# Reading a minibinder's interface with a HutD family protein

The surface in question lies mostly near the N-terminus of a HutD family protein from Micrococcaceae, with additions from later parts of the chain. It includes strands, loops and a short helical turn, and it mixes nonpolar side chains with charged ones. The design set against it is a minibinder of 80 residues.

Target sequence: MRLLLRANAHRVEPSGETEIAASPDTHGRERWQWDVRLAPDTREPLTRPAPDEALGASGELKLSDGGVLQVMVRSSPHAAVPSVEIHQVGARSELKRQPQEIMVLLSGGPGLLVEGRHQLGRLDALILEGDDPFSVPLEAEGADSTPLAVIRLKGRTALGWVP

Starting binder: GRSLRLEILDAAASQSDVEIEFSRLEDGSFEIRIAEEDLERLLRENEPAREAFRRILENARLVRSEVDENGIATFVLRDN

Backbone model:
Amino acid sequence: MRLLLRANAHRVEPSGETEIAASPDTHGRERWQWDVRLAPDTREPLTRPAPDEALGASGELKLSDGGVLQVMVRSSPHAAVPSVEIHQVGARSELKRQPQEIMVLLSGGPGLLVEGRHQLGRLDALILEGDDPFSVPLEAEGADSTPLAVIRLKGRTALGWVP
Amino acid sequence: GRSLRLEILDAAASQSDVEIEFSRLEDGSFEIRIAEEDLERLLRENEPAREAFRRILENARLVRSEVDENGIATFVLRDN
């Protein structure tokens, strides 16, 4: 299921950080699993410590309008291995998504077209998971490239870990 | 912390061939957009999705619903 989250739907926390996406509430099962967050300035943000042994990744997203945000993803160690890559999307490119990988695409500007159909503006996010396509075409509509944060949450078995 | 937004993400995580758009209106309400045919199929065929949408309707107040001429259902909700 593809979830398109418009920029105005993101949750801004009292810390000034913005939550883009998170694992669903487990209704008292206590185990936080993962979240994706933005910090609004270029200083090294004070990342709130996750519960013990959290895994994390981050990247600096330079927006088309000149702003800069830190993209941060964290995961419980048993849930996934997080990563962040920053891309400049031009006329045509393609991402590959692995089985059991959640991919969050966060646009740094207007005019990003995903799969020829999902138009992302500044700070819109598209989430792909499960049986969503493993080949993800991208293009910037217009003359310029579009900044993109590619966030991946790779399940433990997808890393070749064997019992 | 947990909110209507997270319940929508839970519903989205349960089915791979459906697109759901989530946005916030200027008055603070939330807007969910989905093709009516996709929603009917999702609710008919996917029990985790049915449970997630049930929780959404239990935890939020439905302000407005409509289906446009292109078959896109729009739901406007407020947090309780």

Each effect described here is judged from a predicted structure, so contacts and outcomes alike are computed, not measured. Every trial makes its swaps in the best design so far, called the reference, and is compared with it.

## The first strand and the loops

Q: In trial 1, what comes of Q15->L in a binder loop together with F22->I in its first strand?

A: Predicted binding is greatly improved, and both swaps enter the reference. The starting design has no reliable placement on the target. Now binder I22 rests against target L3 and L5, and its backbone hydrogen-bonds to those of target L4 and R6, as neighbouring strands do in a sheet. Binder L15 makes no lasting contact. Isoleucine favors strands and suits leucine neighbours, making it the likelier contributor, though neither swap is tested alone.

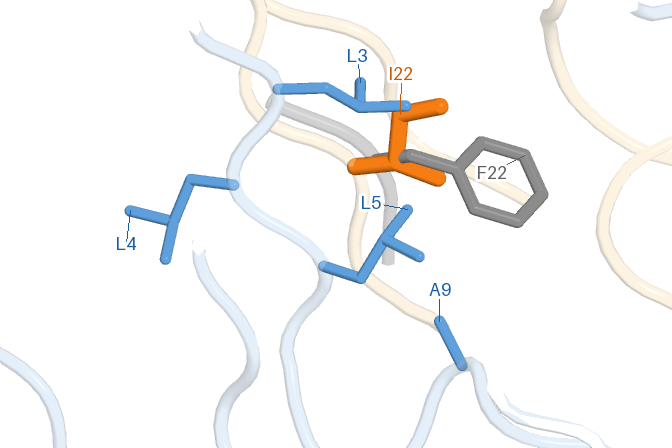
F22->I is shown with the old side chain in gray, the new one in orange, and target L3, L4, L5 and A9 in blue. The close-ups each come from a single predicted structure, whose polar contacts are dashed; the discussion ignores those that don't recur across predictions.

Q: Trial 2 removes a charge from a binder loop with D17->A. What follows?

A: The design ranks worse, and D17 stays. The aspartate only grazes target M1, and alanine keeps no regular partner. The pose shifts, and binder E19 gains a hydrogen bond to target H118. These contacts do not explain the loss.

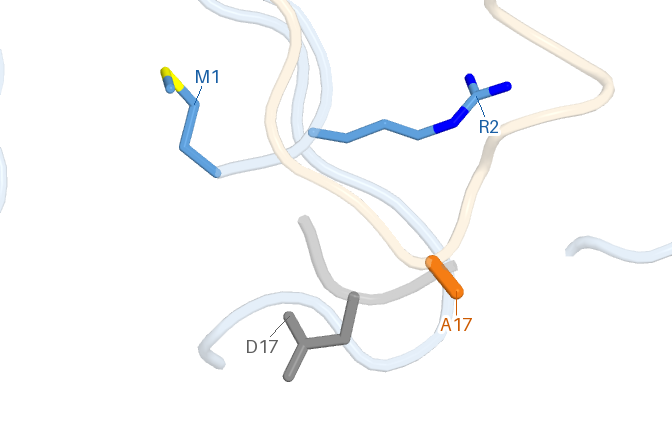
D17->A is shown near target M1 and R2.

Q: How does the binder fare in trial 3, with S3->D in a loop and A35->R in its second strand?

A: It is a better predicted binder, and both swaps are carried forward. The pose shifts, and where serine had no stable contact, D3 forms a salt bridge with target R11. Binder position 35 has no consistent partner before or after. The new charge pair is a plausible cause, but the swaps are not separated.

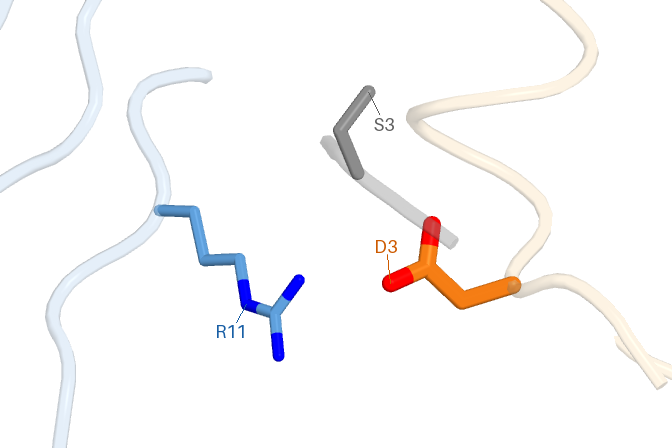
S3->D is shown beside target R11, with the old binder laid onto the new pose.

Q: What happens in trial 4, which pairs V18->P in the binder's first strand with L57->M in its third helix?

A: Predicted binding is sharply reduced, and the reference stands. Binder V18 shares a backbone hydrogen bond with target R2, while L57 has no lasting contact. After the swaps, the binder cannot be placed with confidence. Proline lacks an amide hydrogen and fits strands poorly, so it may disrupt the pairing.

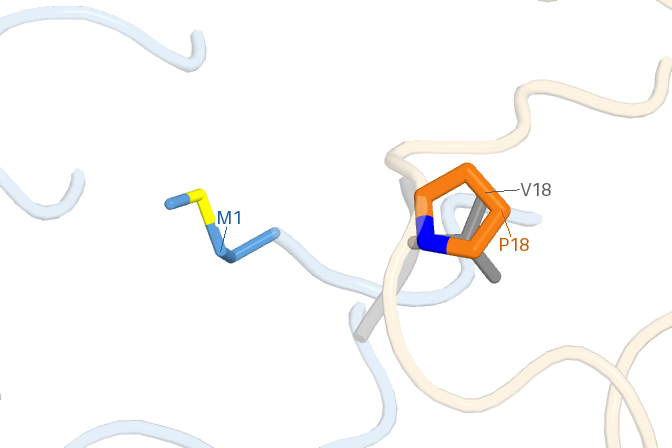
V18->P is shown next to target M1.

## The first helix and the strand beside it

Q: Trial 5 combines L6->I in the binder's first helix with E19->D in its first strand. Where does that leave the design?

A: It is a poorer predicted binder, so neither swap is kept. Binder L6 brushes target R11 and E19, whereas I6 lies against target H27. The shorter acid at binder position 19 keeps the salt bridge to target R117 and adds one to target R2, but loses contact with target H118. Binder D3 also loses its bridge to target R11. The losses may outweigh the gains.

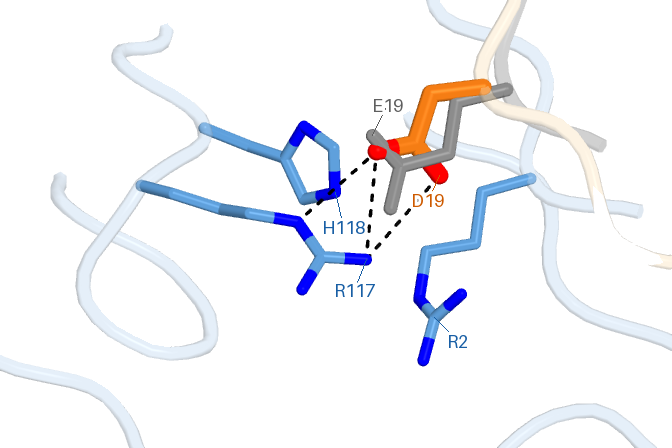
E19->D is shown among target R2, R117 and H118.

Q: And I20->W alone, on the same binder strand, in trial 6?

A: This ranks far worse, and the reference keeps isoleucine. Both residues contact target L3 and form backbone hydrogen bonds with target R2 and L4, so the contacts leave the drop unexplained. Perhaps the bulky indole fits less comfortably than a compact, branched side chain.

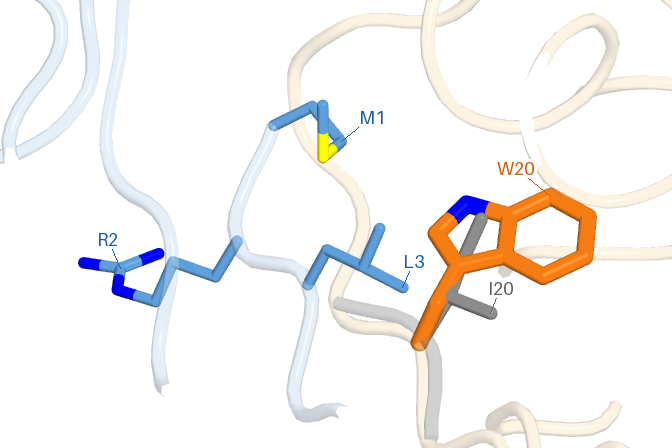
I20->W is shown with target M1, R2 and L3.

Q: What do L9->I and D10->M, neighbours in the binder's first helix, do in trial 7?

A: They greatly reduce predicted binding and are dropped. Isoleucine meets target L5 just as leucine does. Methionine keeps the aspartate's contact with target P24 and also leans on target D25. No partner disappears, so the cause is unclear; isoleucine's lower helix preference and the loss of a short polar side chain are both candidates.

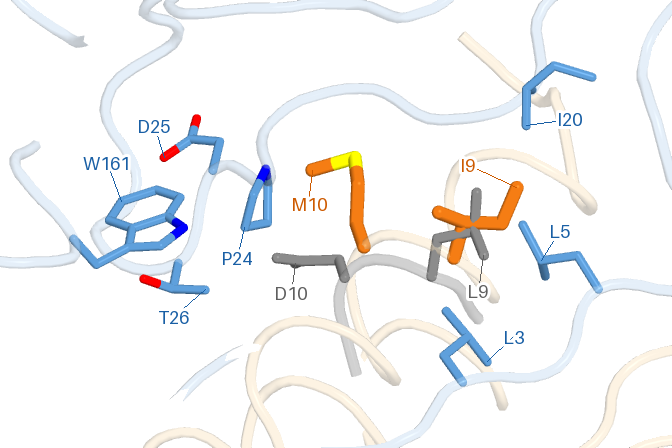
L9->I and D10->M are shown with target residues including L3, L5, P24 and D25.

Q: Trial 8 gives the binder aromatic rings through L15->F in a loop and R24->Y in the first strand. What is the result?

A: The result is a much poorer predicted binder, which is set aside. In the reference, L15 only skims target M1, while R24 lies against target N8 and hydrogen-bonds to it through the binder backbone. The variant has no dependable pose, so neither ring can be singled out.

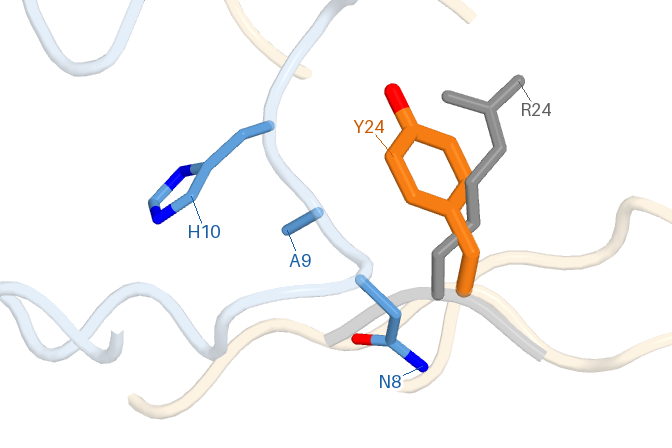
R24->Y is shown near target N8, A9 and H10.

Q: What about glutamates in trial 9, with D10->E in the binder's helix and R24->E in its strand?

A: The design ranks far worse, and both swaps are discarded. Binder D10 and R24 sit against target P24 and N8 respectively, but the variant's placement is too uncertain to read. Both replacements of R24 accompany this loss of pose, hinting that arginine matters, although each comes with another swap.

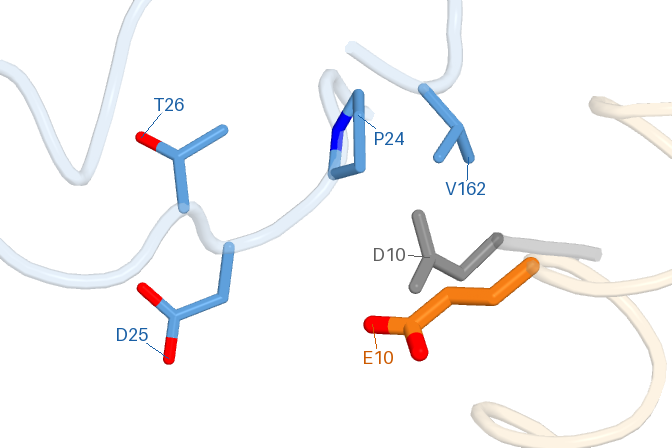
D10->E is shown with target P24, D25, T26 and V162.

Q: Trial 10 changes the start of the binder's first helix with R5->M and L6->D. How does it compare?

A: Predicted binding is reduced, leaving the reference as it is. Binder R5 hydrogen-bonds to the backbone of target A9, E19 and I20, lies along target H10 and R11, and forms a salt bridge with target E19. Methionine lacks those side-chain donors and only brushes target L5, A9 and R11. New salt bridges join binder D6 to target R11 and binder E19 to target R2, but they apparently cannot replace the arginine's network.

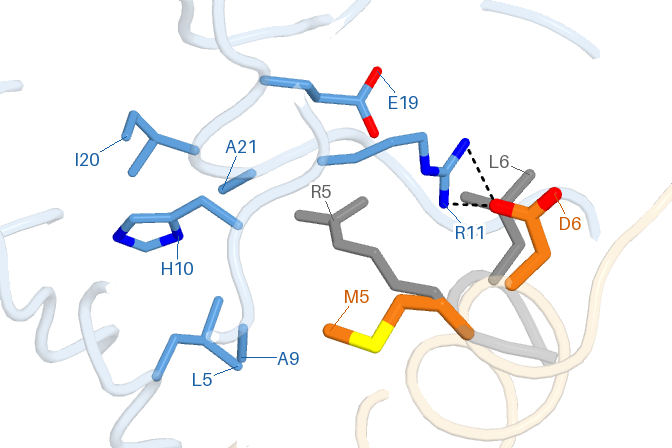
R5->M and L6->D are shown with target residues including A9, H10, R11, E19 and I20.

Q: What does L6->A do by itself in that helix, in trial 11?

A: It improves predicted binding and joins the reference. Leucine lightly touches target R11 and E19, while alanine grazes only R11. Binder R5 now lies close to target R11, normally an unfavorable meeting of like charges, so the contacts offer no clear reason. A small residue that favors helices may let this segment settle better.

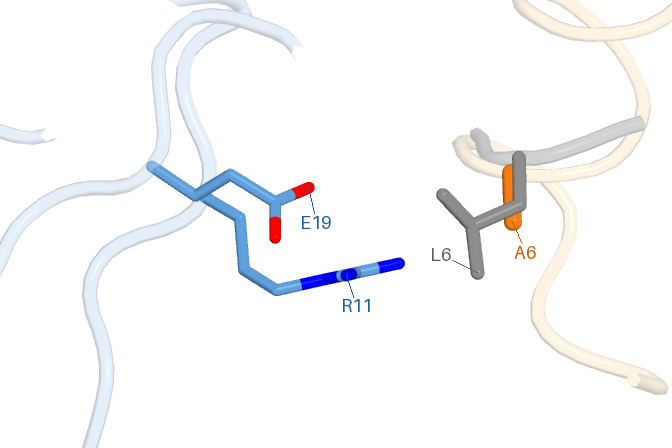
L6->A is shown beside target R11 and E19.

## Along the target's N-terminal strand

Q: In trial 12, A12->Y in the binder's helix accompanies E19->D in its strand. Which way does the ranking go?

A: The design ranks far worse and is not kept. Binder A12 sits against target L3. Tyrosine spreads across target M1, R2, L3 and W161 and hydrogen-bonds to the L3 backbone. Binder D19 again bridges to target R2 and R117 while losing target H118. More contact need not mean a better fit: the ring may crowd the site, though E19->D could share the blame.

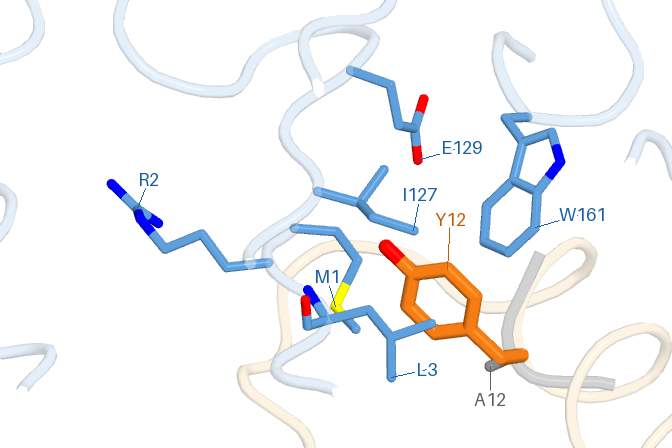
A12->Y is shown with target M1, R2, L3, I127, E129 and W161.

Q: Suppose side chains shrink, as in trial 13, with A12->G in the binder's helix and I22->V in its strand?

A: That makes a poorer predicted binder, and the reference holds. Glycine gives up target L3 and merely skims target M1. Valine preserves the backbone pairing with target L4 and R6 and the contact with L5, but it too loses L3. Thinner nonpolar packing around that leucine is a reasonable explanation, and glycine may also loosen the helix.

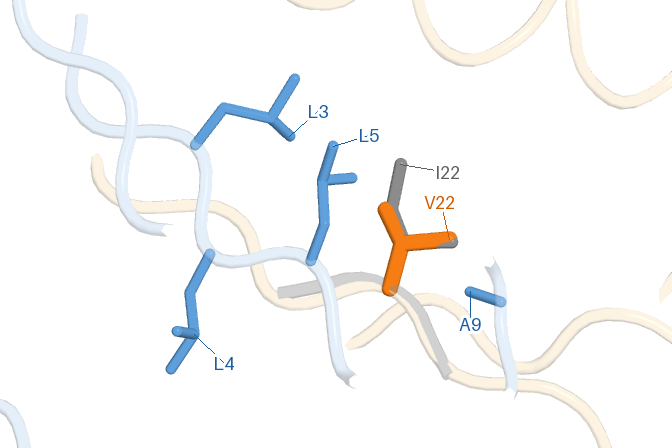
I22->V is shown with target L3, L4, L5 and A9.

Q: What is the effect of E21->Y on the binder's first strand in trial 14?

A: Predicted binding is reduced, so glutamate remains. Binder E21 lies against target L4 and R6 and forms a salt bridge with R6. Tyrosine retains L4 and finds a hydrogen bond to target H118, but lets go of R6. Since this swap comes alone, it suggests that the charge pair is worth more than the new bond.

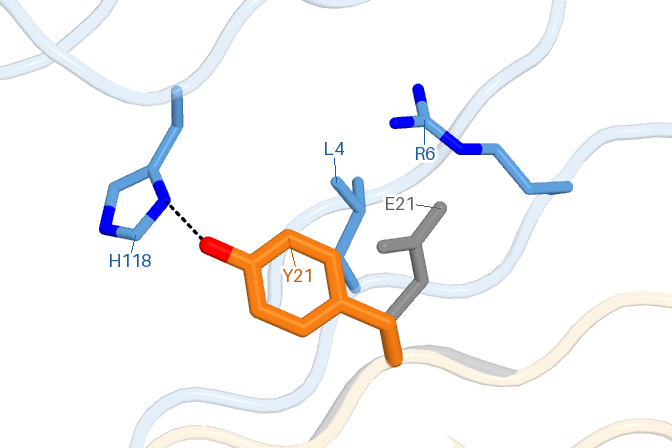
E21->Y is shown among target L4, R6 and H118.

## Charged patches and the edges of the site

Q: Trial 15 replaces aspartates in the binder's loops with D3->M and D17->S. What happens?

A: The variant ranks far worse, and both aspartates stay. Methionine loses the salt bridge to target R11, and serine loses the faint touch on target M1. Binder R2 now presses against target R11, positive beside positive, while binder R5 is no longer close to that charge. The missing bridge probably matters, though trial 2 shows that replacing D17 can carry its own cost.

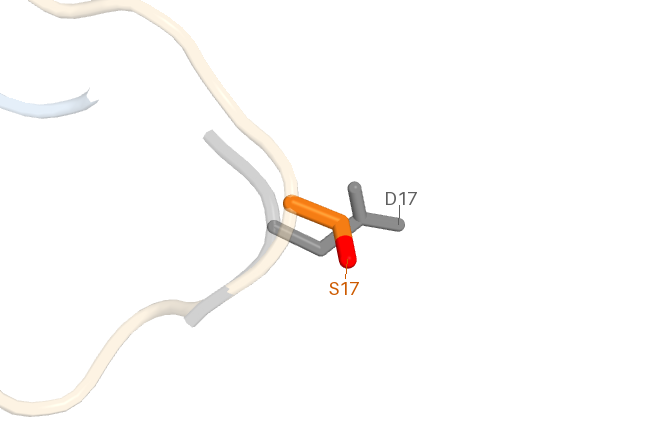
D17->S is shown with no target residue near enough to draw.

Q: How about D3->V in the binder's loop with S14->E in its first helix, in trial 16?

A: This is a poorer predicted binder, and it is passed over. Valine has no regular partner, nor does either residue at binder position 14. Again the bridge to target R11 goes and binder R2 moves in. Binder D10 also loses a hydrogen bond to the backbone of target D25. The recurring pattern supports an acid at position 3.

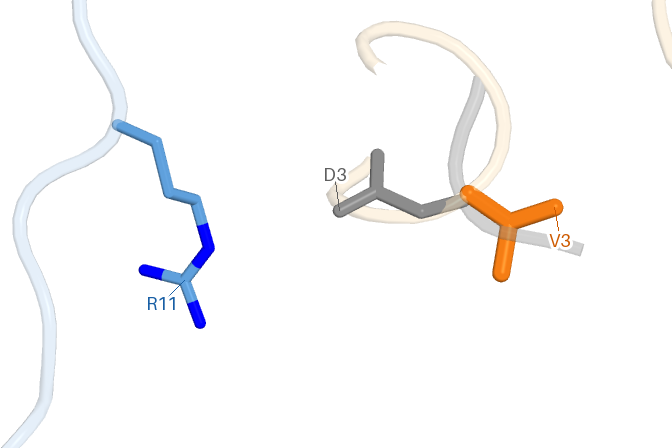
D3->V is shown beside target R11.

Q: Trial 17 makes E21->K in the binder's first strand and F30->M in its second. What do you expect?

A: Predicted binding is heavily reduced, and neither swap is adopted. Lysine still meets target L4, but it puts a positive charge beside target R6, where glutamate forms a salt bridge. Binder position 30 grazes target A9 either way. Repulsion is the likely problem, in keeping with the preference for glutamate in trial 14.

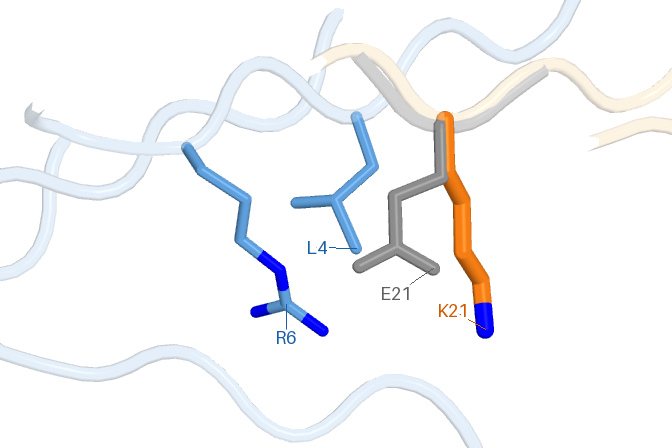
E21->K is shown with target L4 and R6.

Q: What do A13->G and S14->A, in the binder's first helix, bring in trial 18?

A: Predicted binding is essentially unchanged, and the reference is retained. Binder A13 rests on target W161, whereas glycine lightly touches target M1, E129, W161 and V162. Binder A14 adds glancing contacts with target W161 and V162, while binder D10 loses its bond to the target D25 backbone. Small gains and losses may cancel.

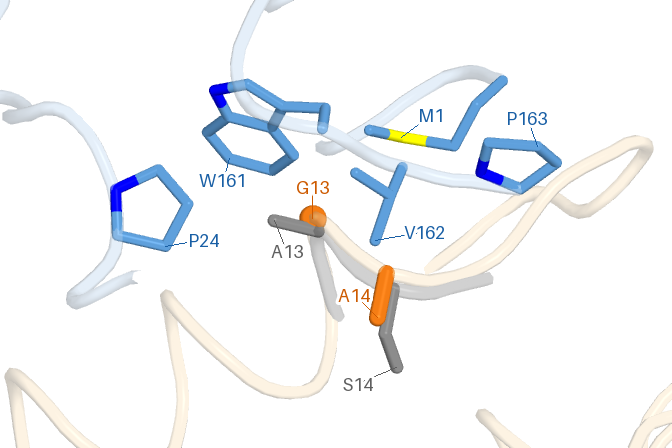
A13->G and S14->A are shown with target M1, P24, W161, V162 and P163.

## The whole interface

The best design is the reference from trial 11, carrying S3->D, L6->A, Q15->L, F22->I and A35->R. It ranks far better than the start, and its interface is predicted with confidence.

Final binder: GRDLRAEILDAAASLSDVEIEISRLEDGSFEIRIREEDLERLLRENEPAREAFRRILENARLVRSEVDENGIATFVLRDN

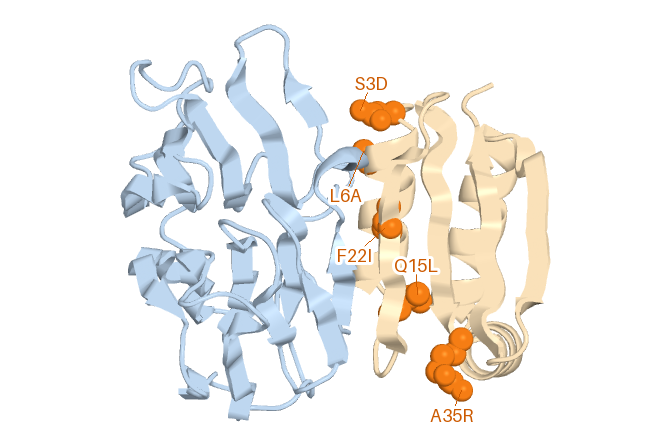
The final complex is shown with the target in pale blue, the binder in pale orange and the side chains that differ from the start as orange spheres.

The predictions favor a binder strand that pairs, through the backbones of V18, I20 and I22, with target R2, L4 and R6. Its side chains alternate in character. Branched nonpolar residues at binder positions 18, 20 and 22 cover target M1, L3 and L5, while glutamates at 19 and 21 meet target R117 and R6. Binder S23 and R24 extend the contact along target R6 and N8.

Beside that strand, the favored binder has an acid at position 3 for target R11, an arginine at 5 for the target's backbone and E19, and a small alanine at 6. Binder L9 and A12 cover the target's leucines, and D10 meets the target loop at P24 and D25. Binder positions 13 and 14 appear to tolerate other small residues.

Single swaps argue against alanine at binder position 17, tryptophan at 20 and tyrosine at 21. With less certainty, because the swaps come in pairs, the predictions also disfavor proline in the pairing strand, a shorter acid at 19, a positive charge facing target R6, thinner packing on target L3, and the loss of binder D3, R5 or R24.